# Designing a minibinder for a Prevotella ruminicola peptidase M15A C-terminal domain-containing protein

Target sequence: MLEEFTRSKYPEVYNIPSHEVIANLKRLCEWLEVLRKRYNDKYGEGEDPIRINSGYRSPQLNRKVGGAPTSNHLTGCAVDIRTNGMEQAIEYAAILIAYANESAQDYDELLIEKNRYGAVWLHFAVRPKDNRRKVAFIQA

Starting binder sequence: SFKEKIEQLERLYERLKSHPNISEEERDFLYYKMEVFLKIYDNVFKDGDDGDFGSSDWFRDFIESLKKFIKRAEEILDRNQ

Co-folded model of the target and the binder:
């Protein structure tokens, strides 16, 4: 689980999280386990596990991939979740909003992003405090 | 107009809410999907760019997804009458 959040395709880049980052990643894991369970309960066997394109990024890794200097990925507060398209992204978002409301918790960012090649993913972020509940569509 | 599609969502929720053959859990989940669309709508127009969005790729994708959701929800209601 933690390995999925810290994996990168740049093995020479240092990407080992601090204790504080690990705490943030564990918080994200709780949300992702709820997402996985509810999505699979609704659509059957769970043949599509929750796939993570990006999680924690060290400052070095963040610069290498062109990430923003204020990114929630820098503190382990964000994950980019791969989807098979807009419909799945909306289903994931709906589950996460439902969980936030039911548990009286806040998230910081819930962004449906699409690039010029048609790939759609969900950027989801939860901070230990100062969560904004920002929901948007981003053309990347 | 996009406002008209949002009003259509609200009417759709009322149909789903009272539908005898849809579970309370499924009605509530469809309502949460509507919340995704409403929050994106608010962010697009609330941040002040009232311009014509009809030609932008993200707006077309968003509108297409909204239309598809409405159609699918209507099919569910018609199938379970």

All structures and binding effects here are model predictions, and experiments might show something different.

## Phe29→Tyr and Asp61→Ala

For this binder, Phe29→Tyr with Asp61→Ala is predicted to hinder binding. In the starting binder, Phe29 on helix 2 rests against the target's Lys42, and Asp61 on helix 3 forms a salt bridge with its Lys114. The candidate has no reliable bound position. Alanine cannot pair with a charge, a plausible cost, though tyrosine's added hydroxyl may also matter.

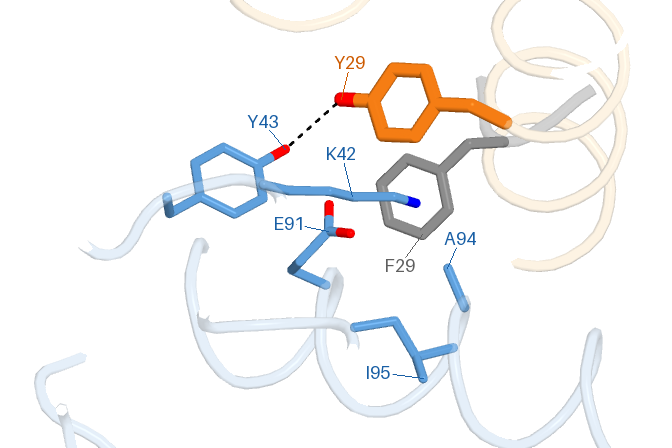
Phe29→Tyr near target Lys42, Tyr43 and Glu91, with the old side chain gray, the new one orange and target residues blue. Here and below, any dashes link polar atoms that lie close in one sampled model; the description keeps to bonds found in a majority of the models.

## Ser23→Asp and Phe62→Leu

Consider Ser23→Asp with Phe62→Leu, which is expected to improve binding greatly. Binder position 23 lies in a loop and makes no lasting contact either way. On helix 3, Phe62 also makes none, but Leu62 settles against the target's Met86 and Phe137, and the binder's Phe59 now reaches Phe137 too. The smaller, more flexible leucine probably fits this nonpolar patch better, although neither swap is tested alone. Both carry forward into the best design so far.

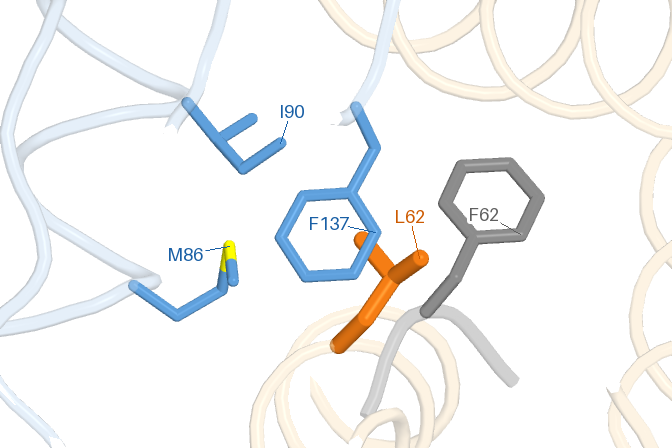
Phe62→Leu beside target Met86, Ile90 and Phe137.

## Lys33→Glu and Trp58→Arg

Predicted binding deteriorates sharply after Lys33→Glu and Trp58→Arg. On binder helix 2, Lys33 pairs with the target's Glu91; Glu33 gains a hydrogen bond to the target's Tyr43 but puts two negative charges together. On helix 3, Trp58 covers target strand residues Phe137, Ile138 and Gln139, whereas arginine reaches only Gln139. The binder's Asp57 also loses a backbone hydrogen bond with target Lys114. Repulsion and lost packing could both contribute.

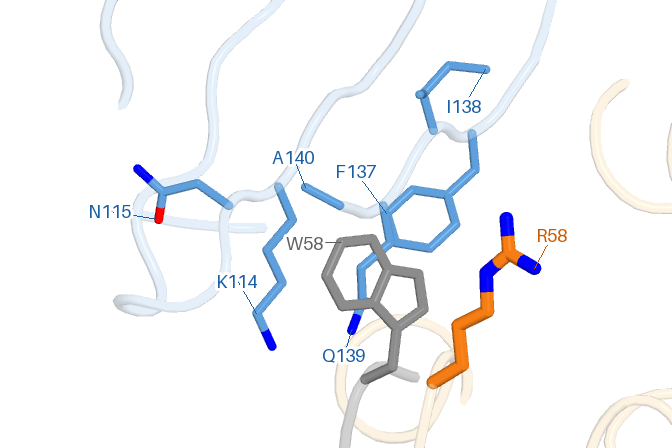
Trp58→Arg beside target Phe137, Ile138 and Gln139.

## Asp61→Glu and Ser65→Gly

My read of the prediction for Asp61→Glu with Ser65→Gly is a large loss in affinity. Both original helix 3 residues touch the target's Met86, and Asp61 also pairs with its Lys114. The candidate cannot be placed with confidence. Glutamate keeps the charge but may hold it too far out, while glycine removes a side chain and tends to loosen helices.

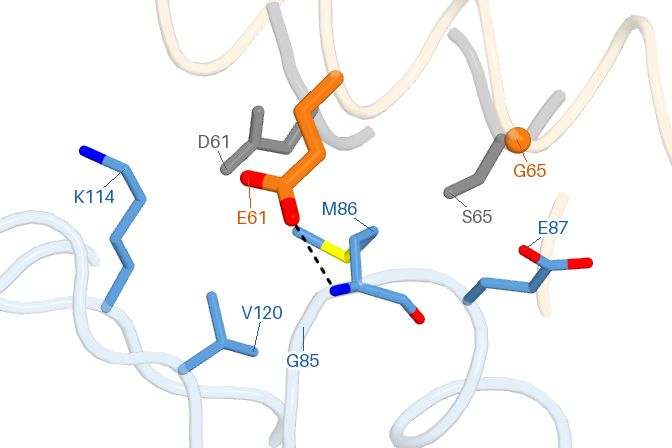
Asp61→Glu and Ser65→Gly near target Met86, Glu87 and Lys114.

## Lys39→Met and Ile40→Asp

Modelling Lys39→Met with Ile40→Asp suggests much poorer binding. From binder helix 2, Lys39 lies against the target's Val135, and Ile40 against its Ala136 and Phe137. No dependable complex emerges after the swaps. Aspartate is a likely culprit, since burying a charge on a nonpolar surface means stripping away its water without compensation.

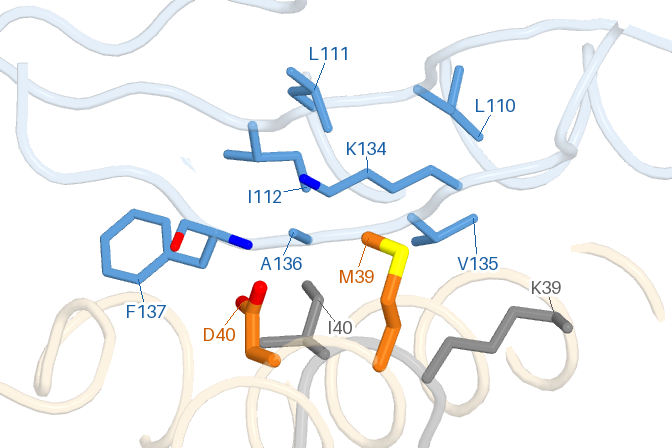
Lys39→Met and Ile40→Asp, laid onto the earlier design's pose, near target Val135, Ala136 and Phe137.

## Lys33→Val and Ser65→Lys

In summary, Lys33→Val with Ser65→Lys is a predicted setback. The binder trades its salt bridge to target Glu91 for a valine that only grazes target Ile90 and Ala94. Lys65 keeps target Met86 and adds Glu87, and the binder's Phe69 gains contacts nearby. However, binder Phe59 and Leu62 leave target Phe137, and Asp57 loses its hydrogen bond. The long lysine may be nudging helix 3 out of place.

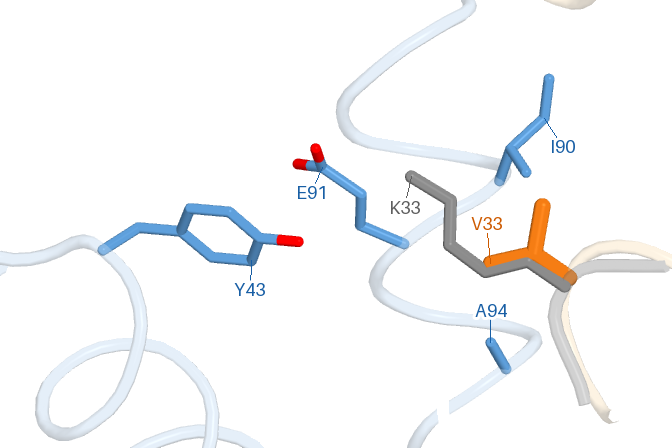
Lys33→Val near target Ile90, Glu91 and Ala94.

## Phe59→Arg and Asp61→His

For this binder, Phe59→Arg with Asp61→His is predicted to hinder binding severely. The binder gives up both an aromatic contact with target Phe137 and the negative partner of target Lys114, and its position becomes uncertain. Arginine probably suits the nonpolar patch poorly, and histidine cannot replace aspartate's charge.

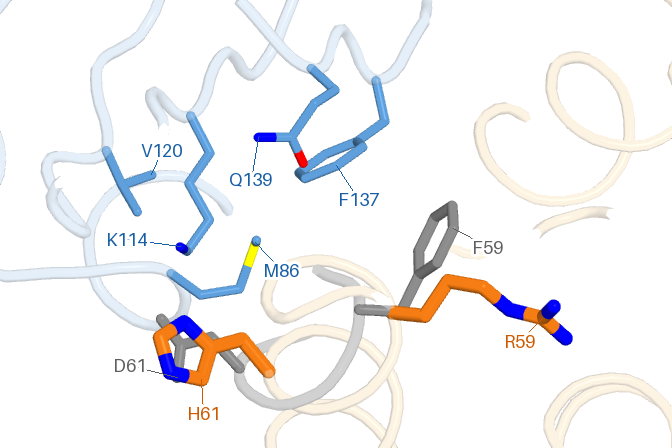
Phe59→Arg and Asp61→His near target Met86, Lys114 and Phe137.

## Phe29→Val and Ile40→Gln

Consider Phe29→Val with Ile40→Gln, which is expected to worsen binding greatly. The short Val29 only skims target Lys42 and Glu91, where phenylalanine packs properly. Gln40 stays on target Phe137 and hydrogen-bonds to its backbone, and the binder's Asn43 bonds to the backbone of target Val135. But binder Val36 shifts from target Ile90 and Ala94 to Phe137, and contact with target Ala136 disappears. The new hydrogen bonds apparently do not repay the lost packing.

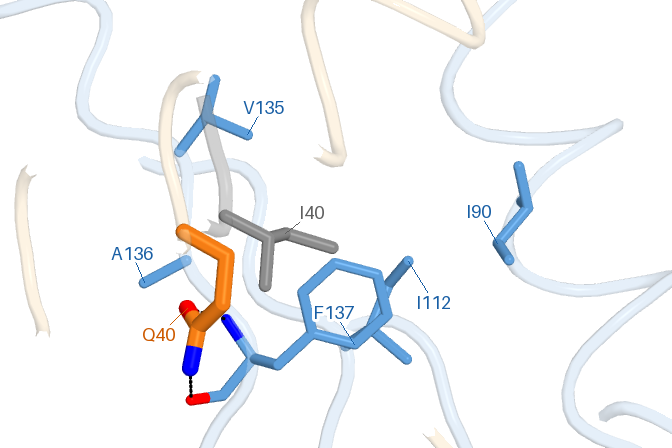
Ile40→Gln near target Val135, Ala136 and Phe137.

## Tyr32→Met and Lys33→Arg

Computed binding deteriorates after Tyr32→Met and Lys33→Arg. The binder's Tyr32 lies along a target helix, across Ala94, Ile97, Ala98 and Asn101. Methionine keeps the first three but misses Asn101, while Arg33 preserves the salt bridge to target Glu91. The loss of tyrosine's broad ring and polar tip is therefore the more visible explanation.

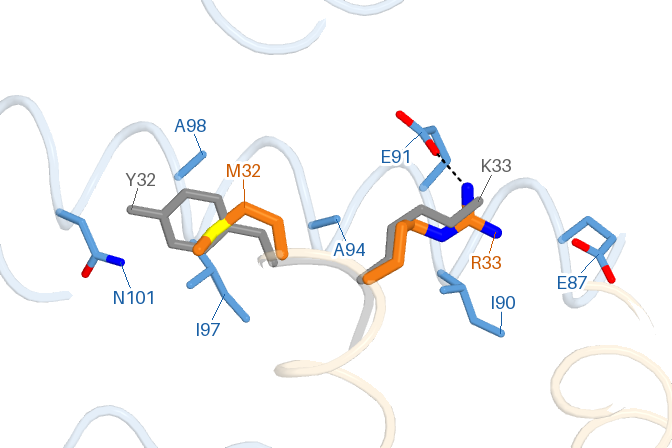
Tyr32→Met and Lys33→Arg near target Glu91, Ala94, Ile97 and Asn101.

## Phe2→Leu and Phe59→Leu

I read the prediction for Phe2→Leu with Phe59→Leu as a probable loss in affinity. Binder position 2, on helix 1, has no steady contact before or after. Leu59 fails to hold target Phe137, and the binder's Leu62 loses it too, although Lys33 packs more against target Glu91. Phe59 may thus support its neighbour as well as making its own contact.

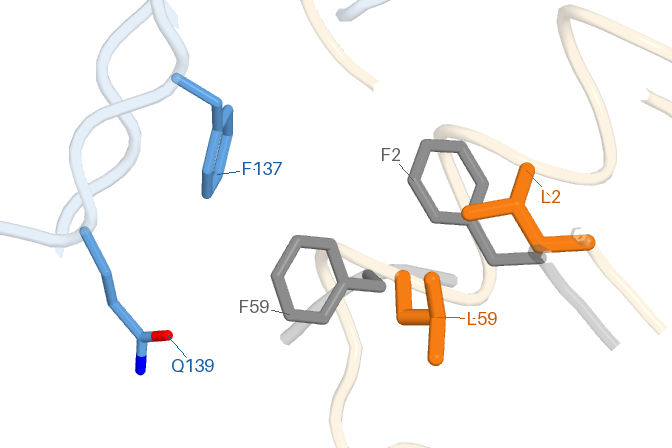
Phe2→Leu and Phe59→Leu, with target Phe137 and Gln139.

## Ile40→Glu and Asn43→Val

Modelling Ile40→Glu with Asn43→Val suggests far poorer binding. Both original helix 2 residues meet target Ala136, and Ile40 also meets Phe137. The candidate finds no convincing placement. Every polar replacement of binder Ile40 has now accompanied a large predicted loss, suggesting a need for a nonpolar side chain, though each comes with a second swap.

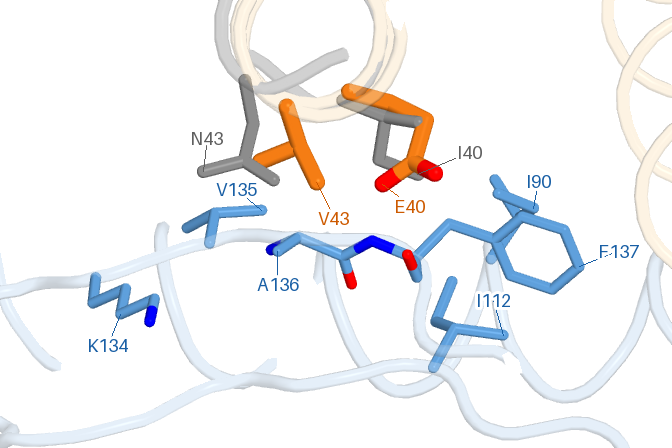
Ile40→Glu and Asn43→Val, laid onto the earlier design's pose, near target Ala136 and Phe137.

## Phe59→Pro and Ser65→Gly

Overall, Phe59→Pro with Ser65→Gly is a computed setback. The binder's Pro59 still touches target Phe137, but Gly65 leaves target Met86, and binder Asp57 loses its backbone hydrogen bond with target Lys114. Proline and glycine both tend to disturb helices, so helix 3 may present its side chains less well.

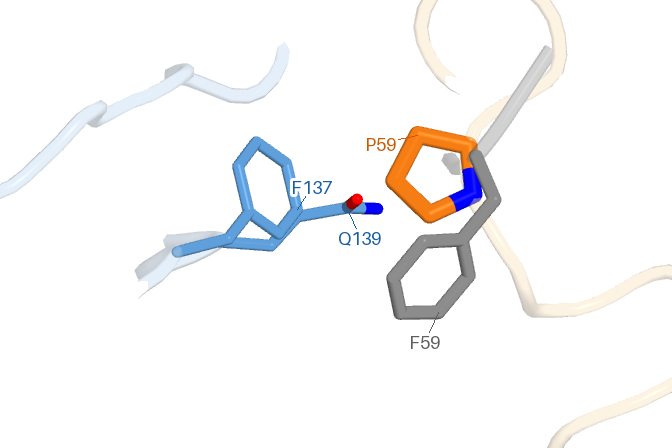
Phe59→Pro near target Phe137 and Gln139.

## Tyr32→Met and Lys33→Glu

For this binder, Tyr32→Met with Lys33→Glu is predicted to hinder binding badly. Tyrosine's packing and lysine's salt bridge give way to a complex too uncertain to interpret. The earlier Met32 candidate, with Arg33, stays in place and loses less. Since the two differ only at binder position 33, glutamate accounts for the extra damage, probably by repelling target Glu91.

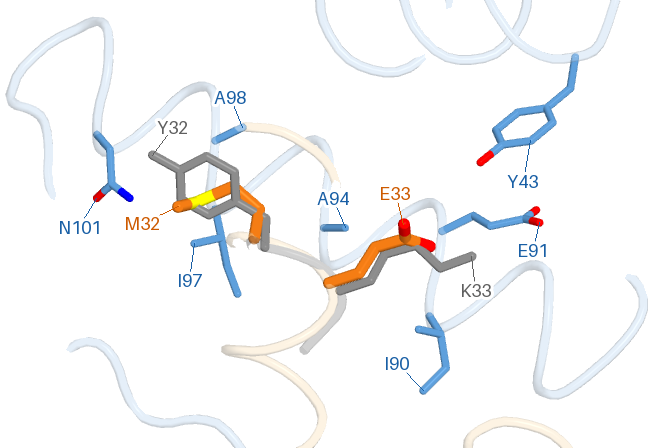
Tyr32→Met and Lys33→Glu near target Glu91, Ala94 and Ile97.

## Asp28→Leu and Lys33→Asn

Consider Asp28→Leu with Lys33→Asn, which is expected to improve binding. Binder position 28, on helix 2, makes no lasting contact in either form. Asn33 gives up the salt bridge and just brushes target Ile90, Glu91 and Ala94, while the binder's Arg72 approaches the like-charged target Lys42. These contacts do not explain the gain, but they show that this salt bridge is dispensable. Both swaps join the best design so far.

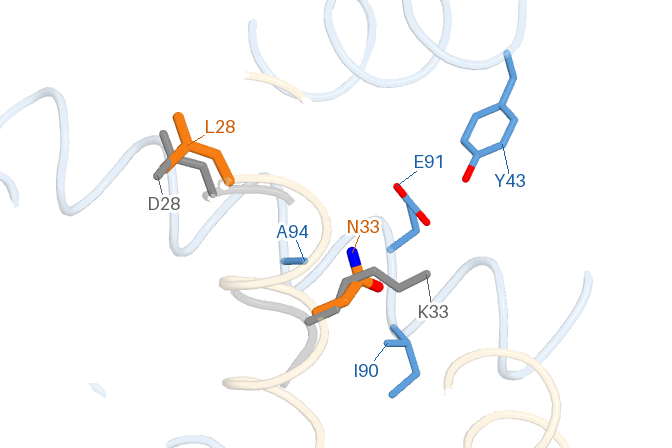
Asp28→Leu and Lys33→Asn, with target Ile90, Glu91 and Ala94.

## Phe29→Tyr and Arg72→Pro

Predicted binding deteriorates steeply after Phe29→Tyr and Arg72→Pro. The binder's Tyr29 keeps target Lys42 but loses Glu91. Pro72 removes the like-charge encounter with Lys42, and binder Ile40 gains contact with target Phe137, yet these changes evidently fall short. Proline may distort helix 3, and Tyr29, now present in two poorer candidates, is also suspect.

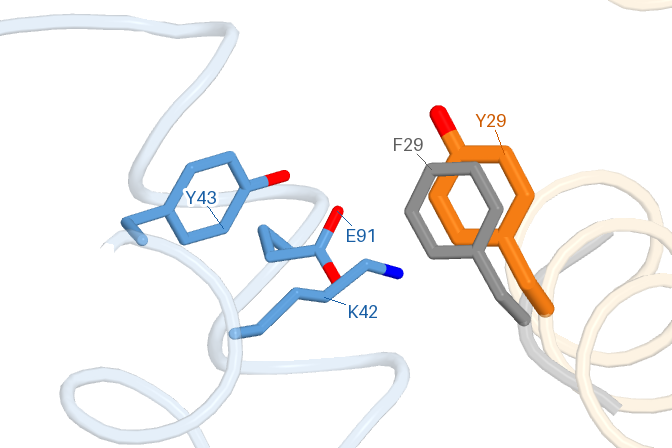
Phe29→Tyr near target Lys42, Tyr43 and Glu91.

## Asn33→Val and Lys39→Arg

My reading of the prediction for Asn33→Val with Lys39→Arg is a probable gain in affinity. Val33 makes a proper nonpolar contact with target Ile90. Arg39 stays on target Val135, and its guanidinium group can reach farther, consistent with a new hydrogen bond to the backbone of target Arg133. Binder Ile40 also engages target Phe137, and binder Phe69 meets target Glu87 and Ile90. Val33 appeared earlier in a poorer candidate, so its companions seem to matter. Both swaps are kept in the best design so far.

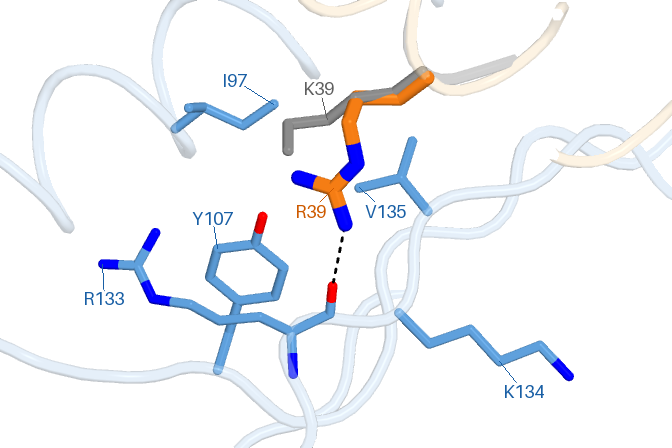
Lys39→Arg near target Arg133, Lys134 and Val135.

## Gly51→Glu and Asp52→Val

Modelling Gly51→Glu with Asp52→Val suggests essentially unchanged binding. Both positions sit in a binder loop without steady target contact, which probably explains the tolerance. Binder Val36 loses its contact with target Ile90 at no evident cost. Neither swap is kept.

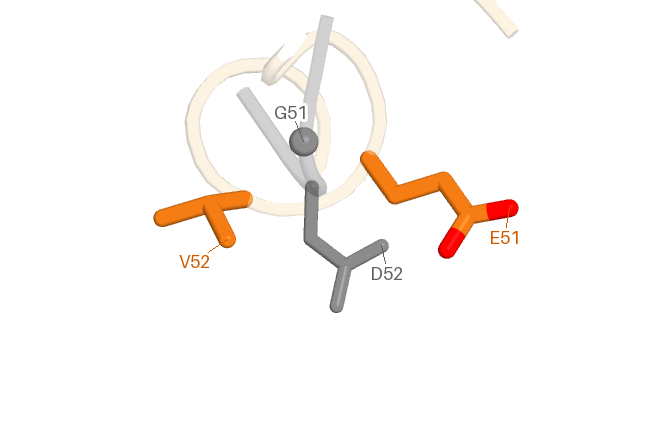
Gly51→Glu and Asp52→Val, with no target residue close enough to draw.

## Phe53→Lys and Ser65→Leu

In sum, Phe53→Lys with Ser65→Leu is a large predicted setback. Binder loop position 53 has no steady contact either way. Leu65 adds target Glu87 to Met86, and several helix 2 residues find new contacts. However, binder Arg39 loses its hydrogen bond, Val36 leaves target Ala94, and Asp61 leaves target Met86. As with lysine, extra bulk at position 65 may displace the binder, though Phe53 could also support its fold.

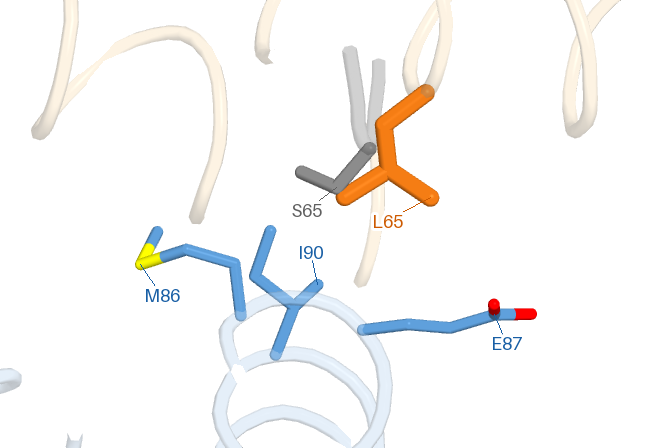
Ser65→Leu beside target Met86, Glu87 and Ile90.

## Asp52→Val and Ser55→Asp

For this binder, Asp52→Val with Ser55→Asp is predicted to be binding-neutral. Neither loop position holds the target before or after, so the altered charges apparently have little to act on. These swaps are not carried forward.

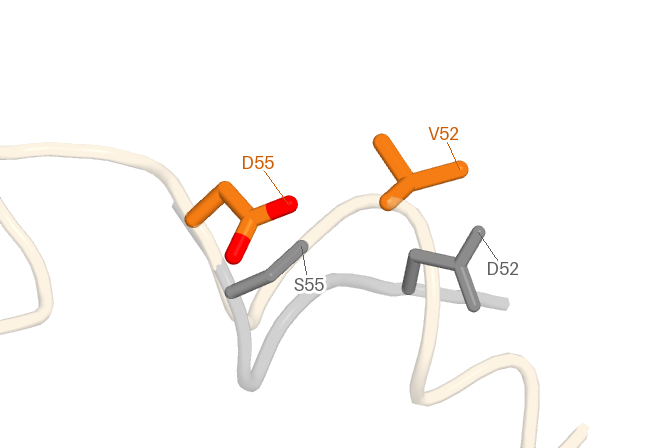
Asp52→Val and Ser55→Asp, with no target residue near enough to show.

## The final design

The overall best carries Ser23→Asp, Asp28→Leu, Lys33→Val, Lys39→Arg and Phe62→Leu. It is predicted to bind far better than the start, with a confidently modelled interface.

Final sequence: SFKEKIEQLERLYERLKSHPNIDEEERLFLYYVMEVFLRIYDNVFKDGDDGDFGSSDWFRDLIESLKKFIKRAEEILDRNQ

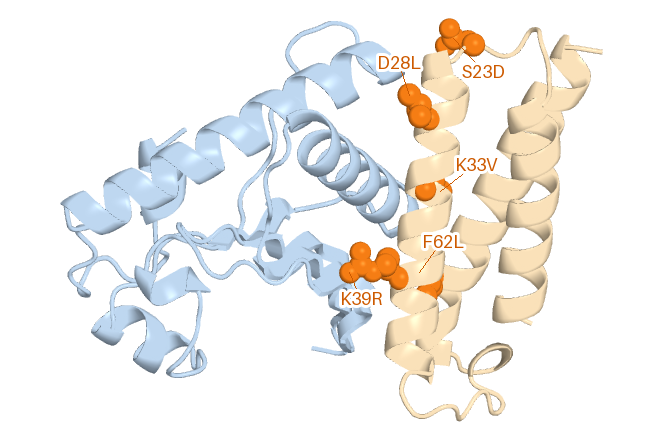
The whole final complex, with the target pale blue, the binder pale orange and side chains that differ from the start as orange spheres.

## What this target wants from a binder

The predictions favor nonpolar packing from two binder helices, though paired swaps leave most individual contributions uncertain. On helix 2, they favor aromatic Phe29 against target Lys42 and Glu91, and Tyr32 spanning target Ala94 to Asn101, where it forms a hydrogen bond. Nonpolar Val33, Val36 and Phe37 gather around target Ile90, Ile40 covers target Phe137, and Arg39 reaches the backbone of target Arg133.

On helix 3, they favor Trp58 over target Phe137 to Gln139, phenylalanine at 59, Leu62 against target Met86 and Phe137, and a small serine at 65. Phe69 adds packing on target Ile90. Charges complete the interface: binder Asp61 pairs with target Lys114, Lys68 with target Glu87, and Arg72 with target Glu87 and Glu91.

The predictions argue against a negative charge at binder position 33, polar residues at 40, replacing Asp61 or the interface aromatics, bulk at 65, and proline or glycine in helix 3. Binder loop positions 51, 52 and 55 appear to tolerate change.